# Mutating a minibinder against a GIY-YIG nuclease family protein

The target is a GIY-YIG nuclease family protein from a Verrucomicrobiota bacterium.

Target sequence: MPRDYDFWIYIVTNRNHSVLYIGVTNRLSRRVWEHREGIGAGFAADYRCKKLIYYEHYRDIRDVLARESQLKKWSRAKKVALIDRFNPSWLDLGIDVLQDR

Starting binder sequence: MPELSPRQRRRLRRRIRRARRFSNRALRAFLEQLIANGASDAVIQAFLDIMVEEGWDDLLFDPQ

The predicted pose of the binder on its target:
């Protein structure tokens, strides 16, 4: 029987919003917790990107990988416009994501 | 949708394991190449199932 898989594309940012890190995961709440704890050394940890400001859900890995490629080619201005539409107050969405596990 | 035969699945697992021995990037690149070459839904499903069975599902999405 086919299994249902879940994938998320997400954006985390640092305190002053100067860095936008795009990530993909199969477990959004776990990955958000890892970012907030600074676990998993790498780009997001090096720039202290702990604030979840955007995410999208997909059930097909092909779709999430295509979206990742698209978003990584976008200018900062285009990513900011997307975030402004989804999350106009730039709230830390990670608080709700971690509580709704 | 049609599933892979046991022989096809064993071959896919061997190729996944080979890519994993090189690097996580090679593993991700192998999946991306399968997609680019028009891999069937059954092949993509089997790839993901094998990743879970091996305990490597997180490796496709590691932060850089």
């Amino acid at each position: 029987m086919p299994r249902d898989y879940d994938f998320w594309i997400y954006i985390v940012t640092n305190r002053n919003h100067s860095v936008l890190y795009i990530g993909v995961t199969n477990r959004l709440s776990r990955r958000v917790w890892e970012h907030r704890e600074g676990i998993g050394a790498g780009f997001a940890a090096d720039y202290r990107c702990k604030k979840l400001i955007y995410y999208e859900h997909y059930r097909d890995i092909r779709d999430v990988l295509a979206r990742e490629s698209q978003l990584k080619k976008w200018s900062r201005a285009k990513k900011v416009a997307l975030i402004d539409r989804f999350n106009p107050s730039w709230l830390d969405l990670g608080i709700d994501v971690l509580q709704d596990r | 949708m049609p599933e892979l035969s046991p022989r096809q699945r064993r071959r896919l697992r061997r190729r996944i394991r080979r890519a994993r021995r090189f690097s996580n990037r090679a593993l991700r690149a192998f999946l991306e190449q399968l997609i680019a070459n028009g891999a069937s839904d059954a092949v993509i499903q089997a790839f993901l199932d094998i990743m879970v069975e091996e305990g490597w599902d997180d490796l496709l999405f590691d932060p850089q």

Every structure and binding outcome described here comes from computation, and none from experiment.

## 1. Position 28

Per the model, R to P at binder position 28 probably lowers affinity relative to the starting design, our first baseline. R28, in helix 2, forms a salt bridge with target E68, whereas proline makes no lasting contact. Binder I44 gains a contact with target R62, but the lost charge pair, proline's tendency to disrupt helices, or both may outweigh it. The baseline keeps R28.

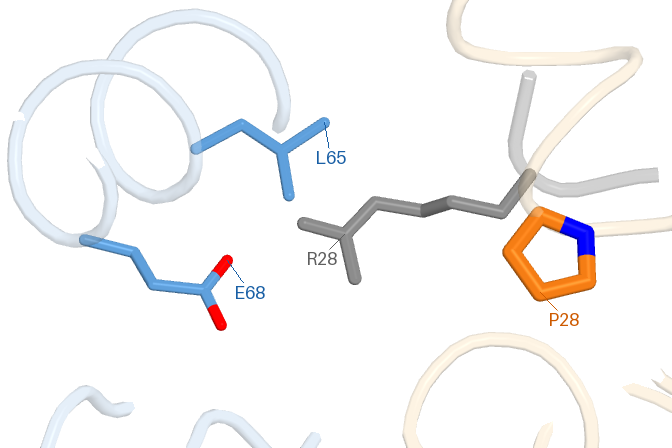
R to P at position 28, with the old side chain in gray, the new one in orange, and target L65 and E68 in blue. These views use one predicted model apiece and draw its polar contacts as dashes; the text goes by what most predictions agree on, which may be fewer bonds.

## 2. Positions 32 and 61

With E to M at position 32 and F to V at position 61, the binder is expected to bind less tightly. In helix 2, M32 rests against target L65, which glutamate only grazed. In helix 4, however, the F61 ring lay against target F7, V24, T25, N26 and I61, and valine merely brushes V24. The binder shifts, and its D57 loses a hydrogen bond to target N26. Removing the ring is the likelier cause, though the mutations are not separated. Neither is kept.

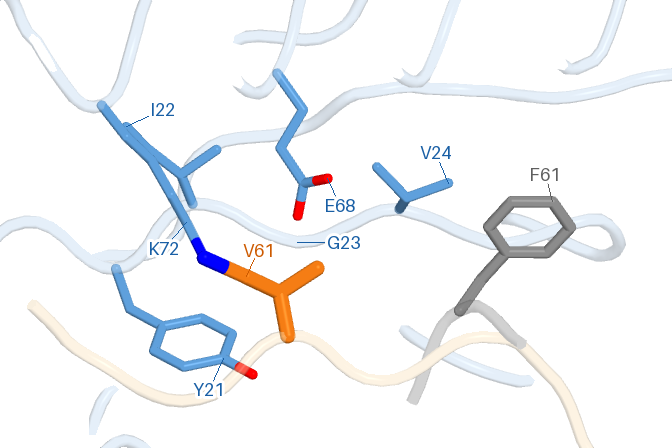
F to V at position 61, with the old binder laid onto the new pose, near target Y21, I22, G23 and V24.

## 3. Positions 31 and 32

With L to N at position 31 and E to I at position 32, the binder appears in the model to bind far less tightly. L31, in helix 2, sits against target I61, while the polar asparagine only skims target I61 and L65. Position 32 stays at the fringe of target L65. Poorer hydrophobic packing plausibly outweighs gains elsewhere, including a salt bridge from binder D57 to target R27. The baseline stands.

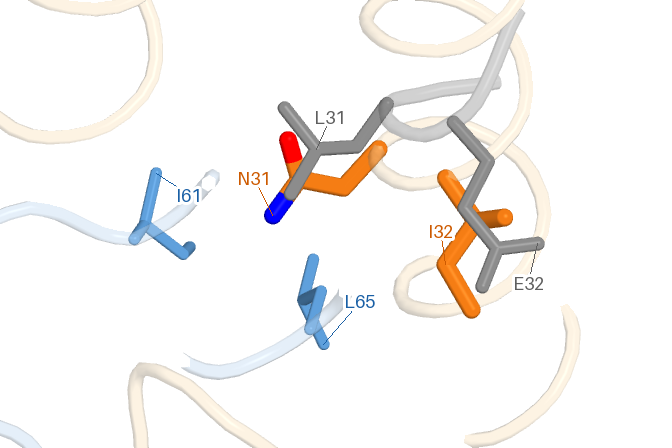
L to N at position 31 and E to I at position 32, beside target I61 and L65.

## 4. Positions 45 and 49

For the mutant with Q to E at position 45 and D to K at position 49, the predicted result is a loss of binding relative to the baseline. Both sit in helix 3. Q45 touched target P2 and hydrogen-bonded to the backbone of target R3, while D49 hydrogen-bonded to target Y5. Their replacements make only glancing contacts, and binder V52 comes off Y5 too. The target's N-terminal loop seems to favor well-placed hydrogen bonds, and both mutations are dropped.

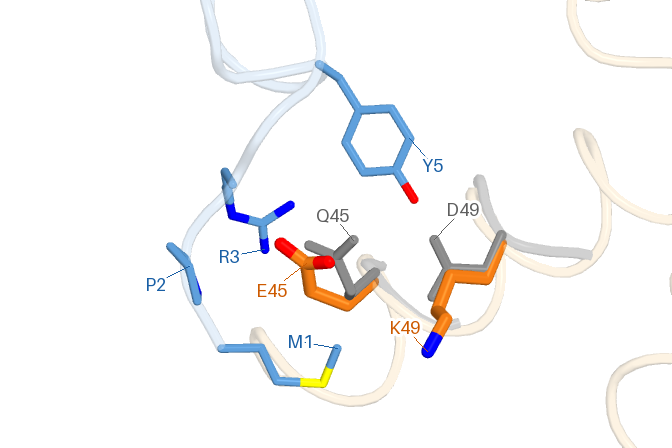
Q to E at position 45 and D to K at position 49, with target M1, P2, R3 and Y5.

## 5. Position 57

Following D to H at position 57, the complex is predicted to be about equally stable. This helix 4 residue trades its hydrogen bond with target N26 for packing against the same residue, and binder D58 picks up a hydrogen bond to N26. The neighbor may thus make up for what is lost. The baseline retains D57.

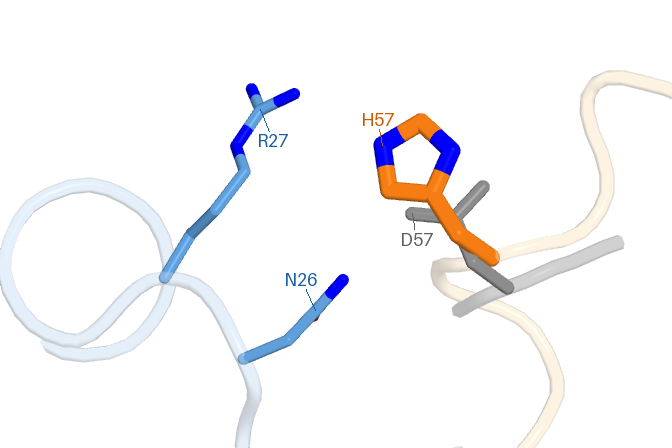
D to H at position 57, next to target N26 and R27.

## 6. Position 49

Put simply, D to W at position 49 is predicted to make the binder stick less tightly. Tryptophan leans on target R3, and a backbone hydrogen bond to target Y5 replaces the side-chain one. Meanwhile, binder Q45 loses its hydrogen bond to the R3 backbone, and binder V52 loses its contact with Y5. The bulky ring may unsettle its neighbors along helix 3, and D49 stays.

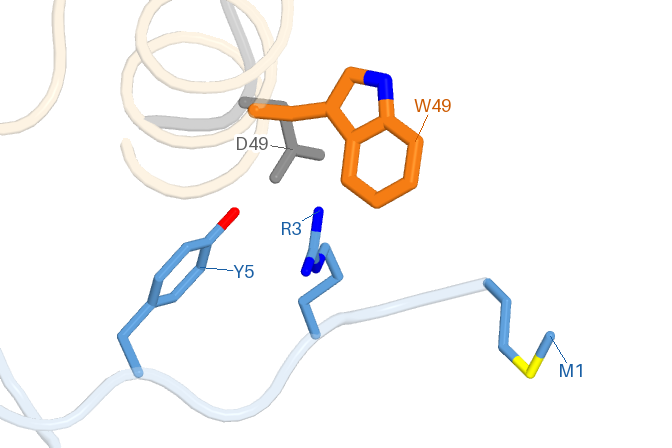
D to W at position 49, with target M1, R3 and Y5.

## 7. Positions 28 and 32

Per the model, R to A at position 28 with E to F at position 32 probably lowers affinity sharply. The mutant cannot be placed reliably on the target, so there are no new contacts to interpret. Alanine cannot form the salt bridge to target E68, but the share owed to each helix 2 mutation is unknown. Both are discarded.

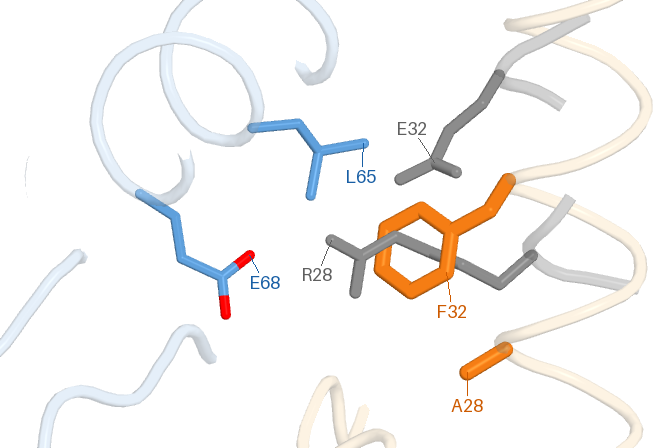
R to A at position 28 and E to F at position 32, with target L65 and E68.

## 8. Position 35

With I to E at position 35, the binder is expected to bind much less tightly. Both side chains lie against target R62 from helix 2, and binder M1 even gains a contact with target P2, so the contacts do not explain the drop. One possibility is that partly burying a carboxylate costs more than the nearby arginine repays. The baseline keeps I35.

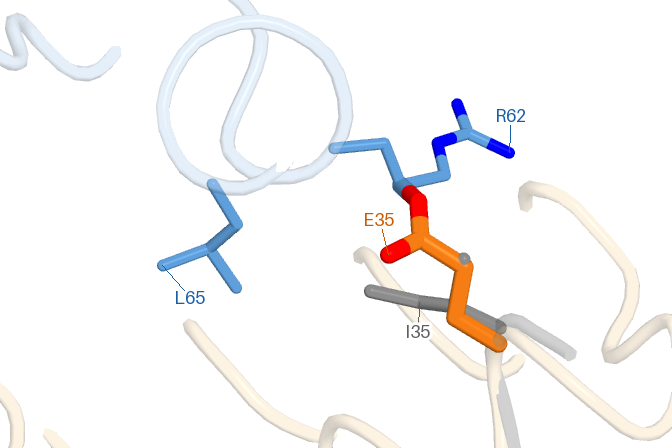
I to E at position 35, beside target R62 and L65.

## 9. Position 53

With E to Y at position 53, the modelled binder appears to bind about as tightly as the baseline. E53, in helix 3, only grazes target R3, and tyrosine finds no steady partner, although binder I44 settles against target R62. The position seems peripheral, and the mutation is not carried forward.

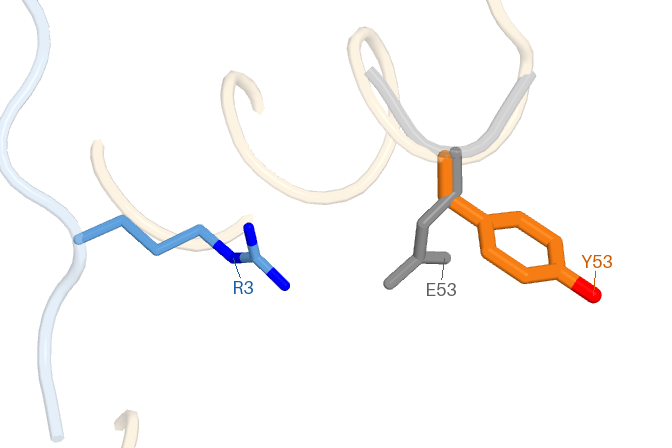
E to Y at position 53, near target R3.

## 10. Positions 28 and 48

For R to L at position 28 with L to V at position 48, the computed result is a large loss of binding. L28 gives up the salt bridge to target E68 and just brushes target L65. V48, in helix 3, still meets target Y5, F7 and I61, as leucine did. The binder moves, however, and despite new packing on target R62 and L65, its F61 leaves target F7 and I61. Either mutation could drive the shift, and neither is kept.

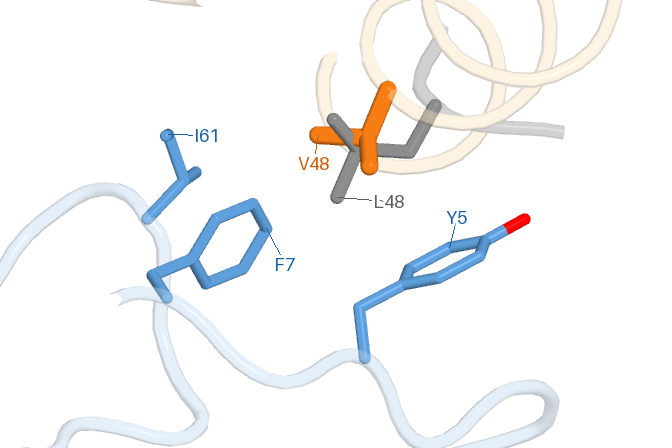
L to V at position 48, with target Y5, F7 and I61.

## 11. Positions 45 and 48

Following Q to W at position 45 and L to F at position 48, the complex is predicted to be far less stable. The binder repositions: residue 45 exchanges target P2 and R3 for Y5, D6 and N26, while F48 reaches the target patch of F7, V24, T25, N26 and I61. Binder D49 and V52 both lose their hold on target Y5. Together, the large rings may not fit the original arrangement. The baseline is unchanged.

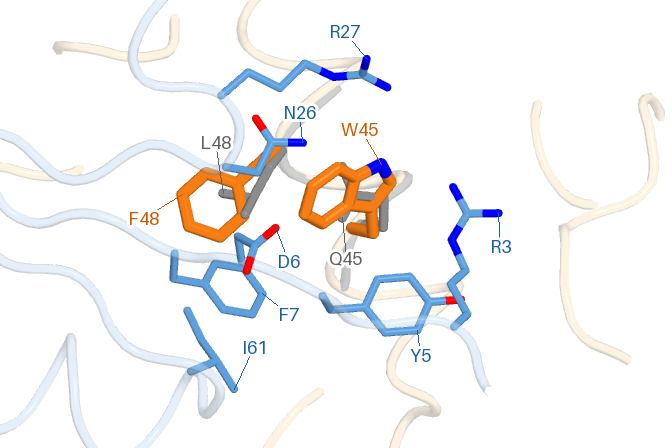
L to F at position 48 and Q to W at position 45, with the old binder laid onto the new pose, near target Y5, D6, F7, N26 and I61.

## 12. Positions 48 and 61

Put simply, L to I at position 48 with F to Y at position 61 is predicted to make the binder stick much less tightly. I48 retains target Y5, F7 and I61, but Y61 holds none of phenylalanine's contacts. The pose changes, and binder D57 loses its hydrogen bond to target N26. Tyrosine's hydroxyl may be hard to bury here, although the β-branched isoleucine could also contribute. Both are dropped.

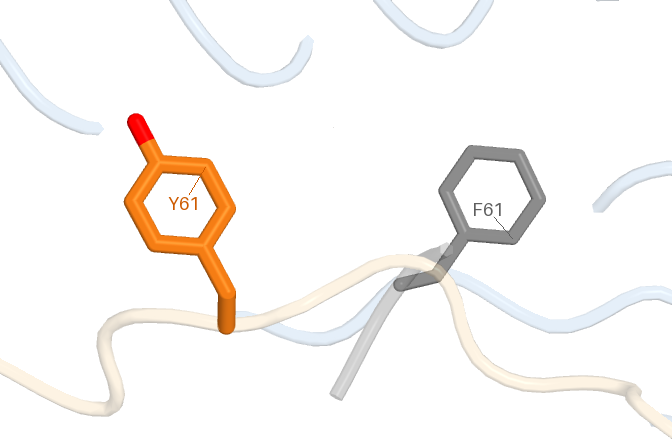
F to Y at position 61, with the old binder laid onto the new pose and no target residue close enough to draw.

## 13. Positions 57 and 62

Per the model, D to L at position 57 with D to E at position 62 probably boosts affinity. L57 replaces a hydrogen bond to target N26 with packing against both N26 and Y5. The backbone of binder L48 gains a hydrogen bond to target Y5, and binder I44 meets target R62. In the binder's tail, E62 only brushes target R31, where aspartate had no steady partner. Nonpolar contact with the Y5 ring is a plausible explanation, but neither mutation is tested alone. This mutant becomes the baseline.

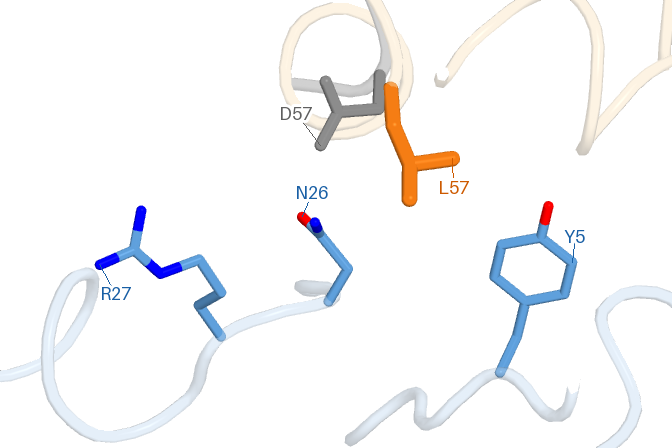
D to L at position 57, with target Y5, N26 and R27.

## 14. Position 57

With L to V at position 57, the binder is expected to bind less tightly than the new baseline. Valine still touches target N26 but no longer reaches target Y5, and the backbone bond from binder L48 to Y5 disappears. A new backbone bond from binder Q64 to target Y21 apparently does not compensate. Leucine's reach seems to matter, consistent with histidine having packed only on N26 and brought no gain. L57 stays.

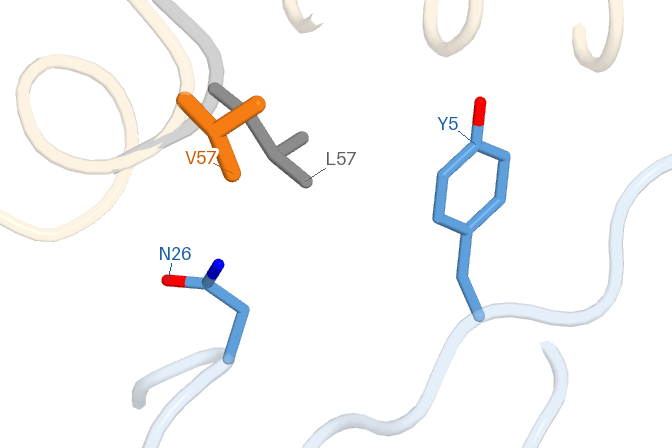
L to V at position 57, beside target Y5 and N26.

## 15. Positions 52 and 57

With V to F at position 52 and L to V at position 57, the binder appears in the prediction to bind less tightly. F52, in helix 3, contacts target Y5 as valine did, while V57 again falls short of it. Binder L48 and D49 lose backbone hydrogen bonds to Y5, and binder I44 leaves target R62. Since V57 alone is unfavorable, phenylalanine need not be harmful, but it offers no rescue. Neither is kept.

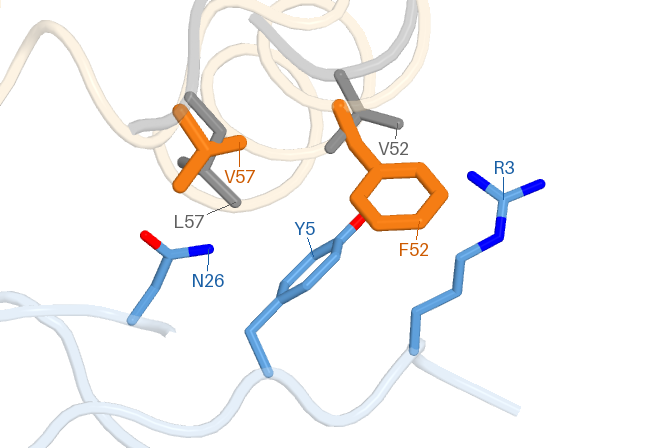
V to F at position 52 and L to V at position 57, with target R3, Y5 and N26.

## 16. Positions 45 and 63

For Q to R at position 45 with P to D at position 63, predicted binding is roughly at parity with the baseline. R45 preserves the hydrogen bond to the target R3 backbone but not the packing on target P2. In the tail, residue 63 leaves target R31 for Y21 and G42 and hydrogen-bonds to the target F43 backbone, while binder Q64 loses its own bond to F43. These exchanges may cancel out, and the baseline stands.

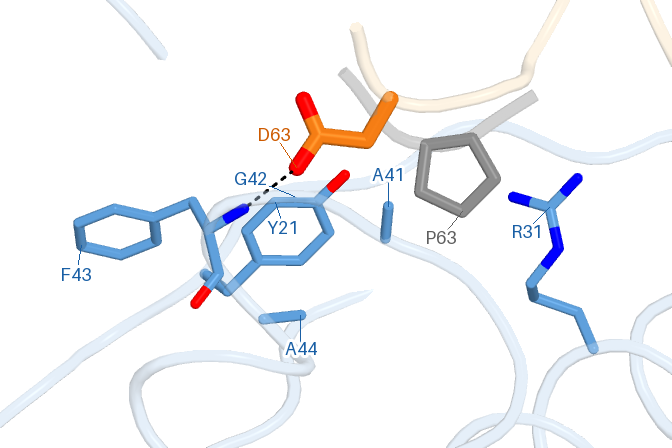
P to D at position 63, near target Y21, R31, G42 and F43.

## 17. Position 52

Following V to H at position 52, the complex is predicted to be more stable. Histidine keeps valine's contact with target Y5 and adds both packing and a hydrogen bond to target R3, although binder Q64 loses its backbone bond to target F43. A ring that can also hydrogen-bond, as valine and phenylalanine side chains cannot, seems to suit this loop. This mutant becomes the baseline.

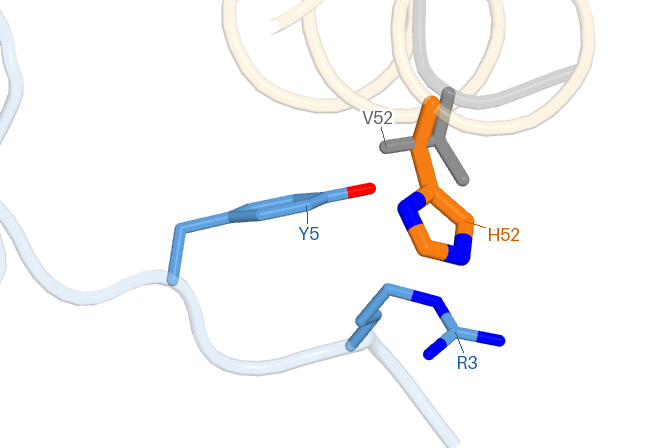
V to H at position 52, with target R3 and Y5.

## 18. Position 63

Put simply, P to F at position 63 is predicted to leave the binder sticking much as before. In the current baseline, P63 only skims target Y21 and A41, whereas phenylalanine lies against target R31, E34, H35 and G40. The contacts do not explain why this brings no gain, though pinning down a flexible tail may carry a cost. P63 stays.

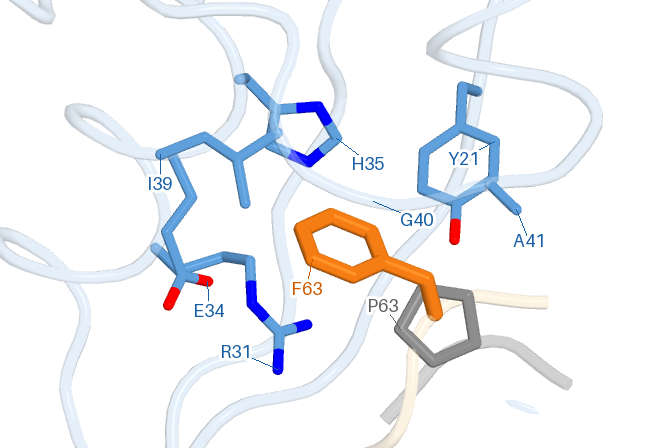
P to F at position 63, near target R31, E34, H35 and G40.

## The final design and what the target wants

The best design overall is mutant 17, which is predicted to bind more tightly than the start and has a confidently modelled interface. It carries V to H at position 52, D to L at position 57 and D to E at position 62.

Final binder sequence: MPELSPRQRRRLRRRIRRARRFSNRALRAFLEQLIANGASDAVIQAFLDIMHEEGWLDLLFEPQ

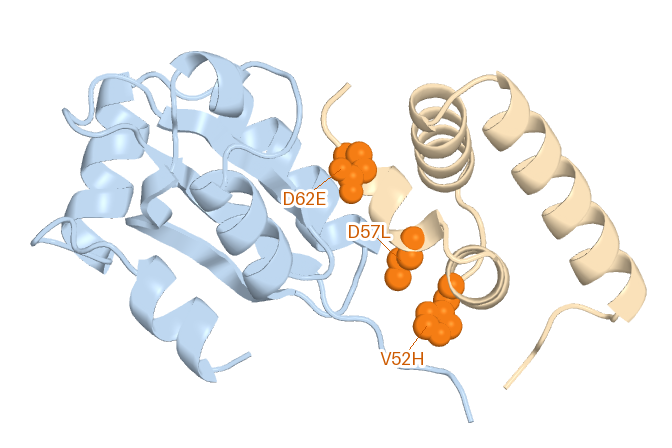
The whole final complex, with the target in pale blue, the binder in pale orange and the side chains that differ from the start as orange spheres.

The predictions favor a hydrophobic center, with binder L48 against target Y5, F7 and I61, and binder F61 across target F7, V24, T25, N26 and I61. Nonpolar L31 and I35 in binder helix 2 extend this surface to target I61 and R62. Salt bridges flank it, from binder R28 to target E68 and from binder D41, which is never mutated, to target R62.

Along the target's N-terminal loop, they favor packing combined with hydrogen bonds: a donor at binder position 45 for the R3 backbone, aspartate at 49 for Y5, histidine at 52 for both R3 and Y5, and leucine at 57 to span Y5 and N26. Beside these, binder D58 bonds with target N26 and R27.

The predictions disfavor the polar replacements tried at binder positions 31 and 35, proline at 28, tryptophan at 49 and shortening L57 to valine. Every mutant that replaces L48 or F61 also fares worse, though always alongside another mutation. The changes tried at 53 and 63 make little difference, so added contact alone does not promise tighter predicted binding.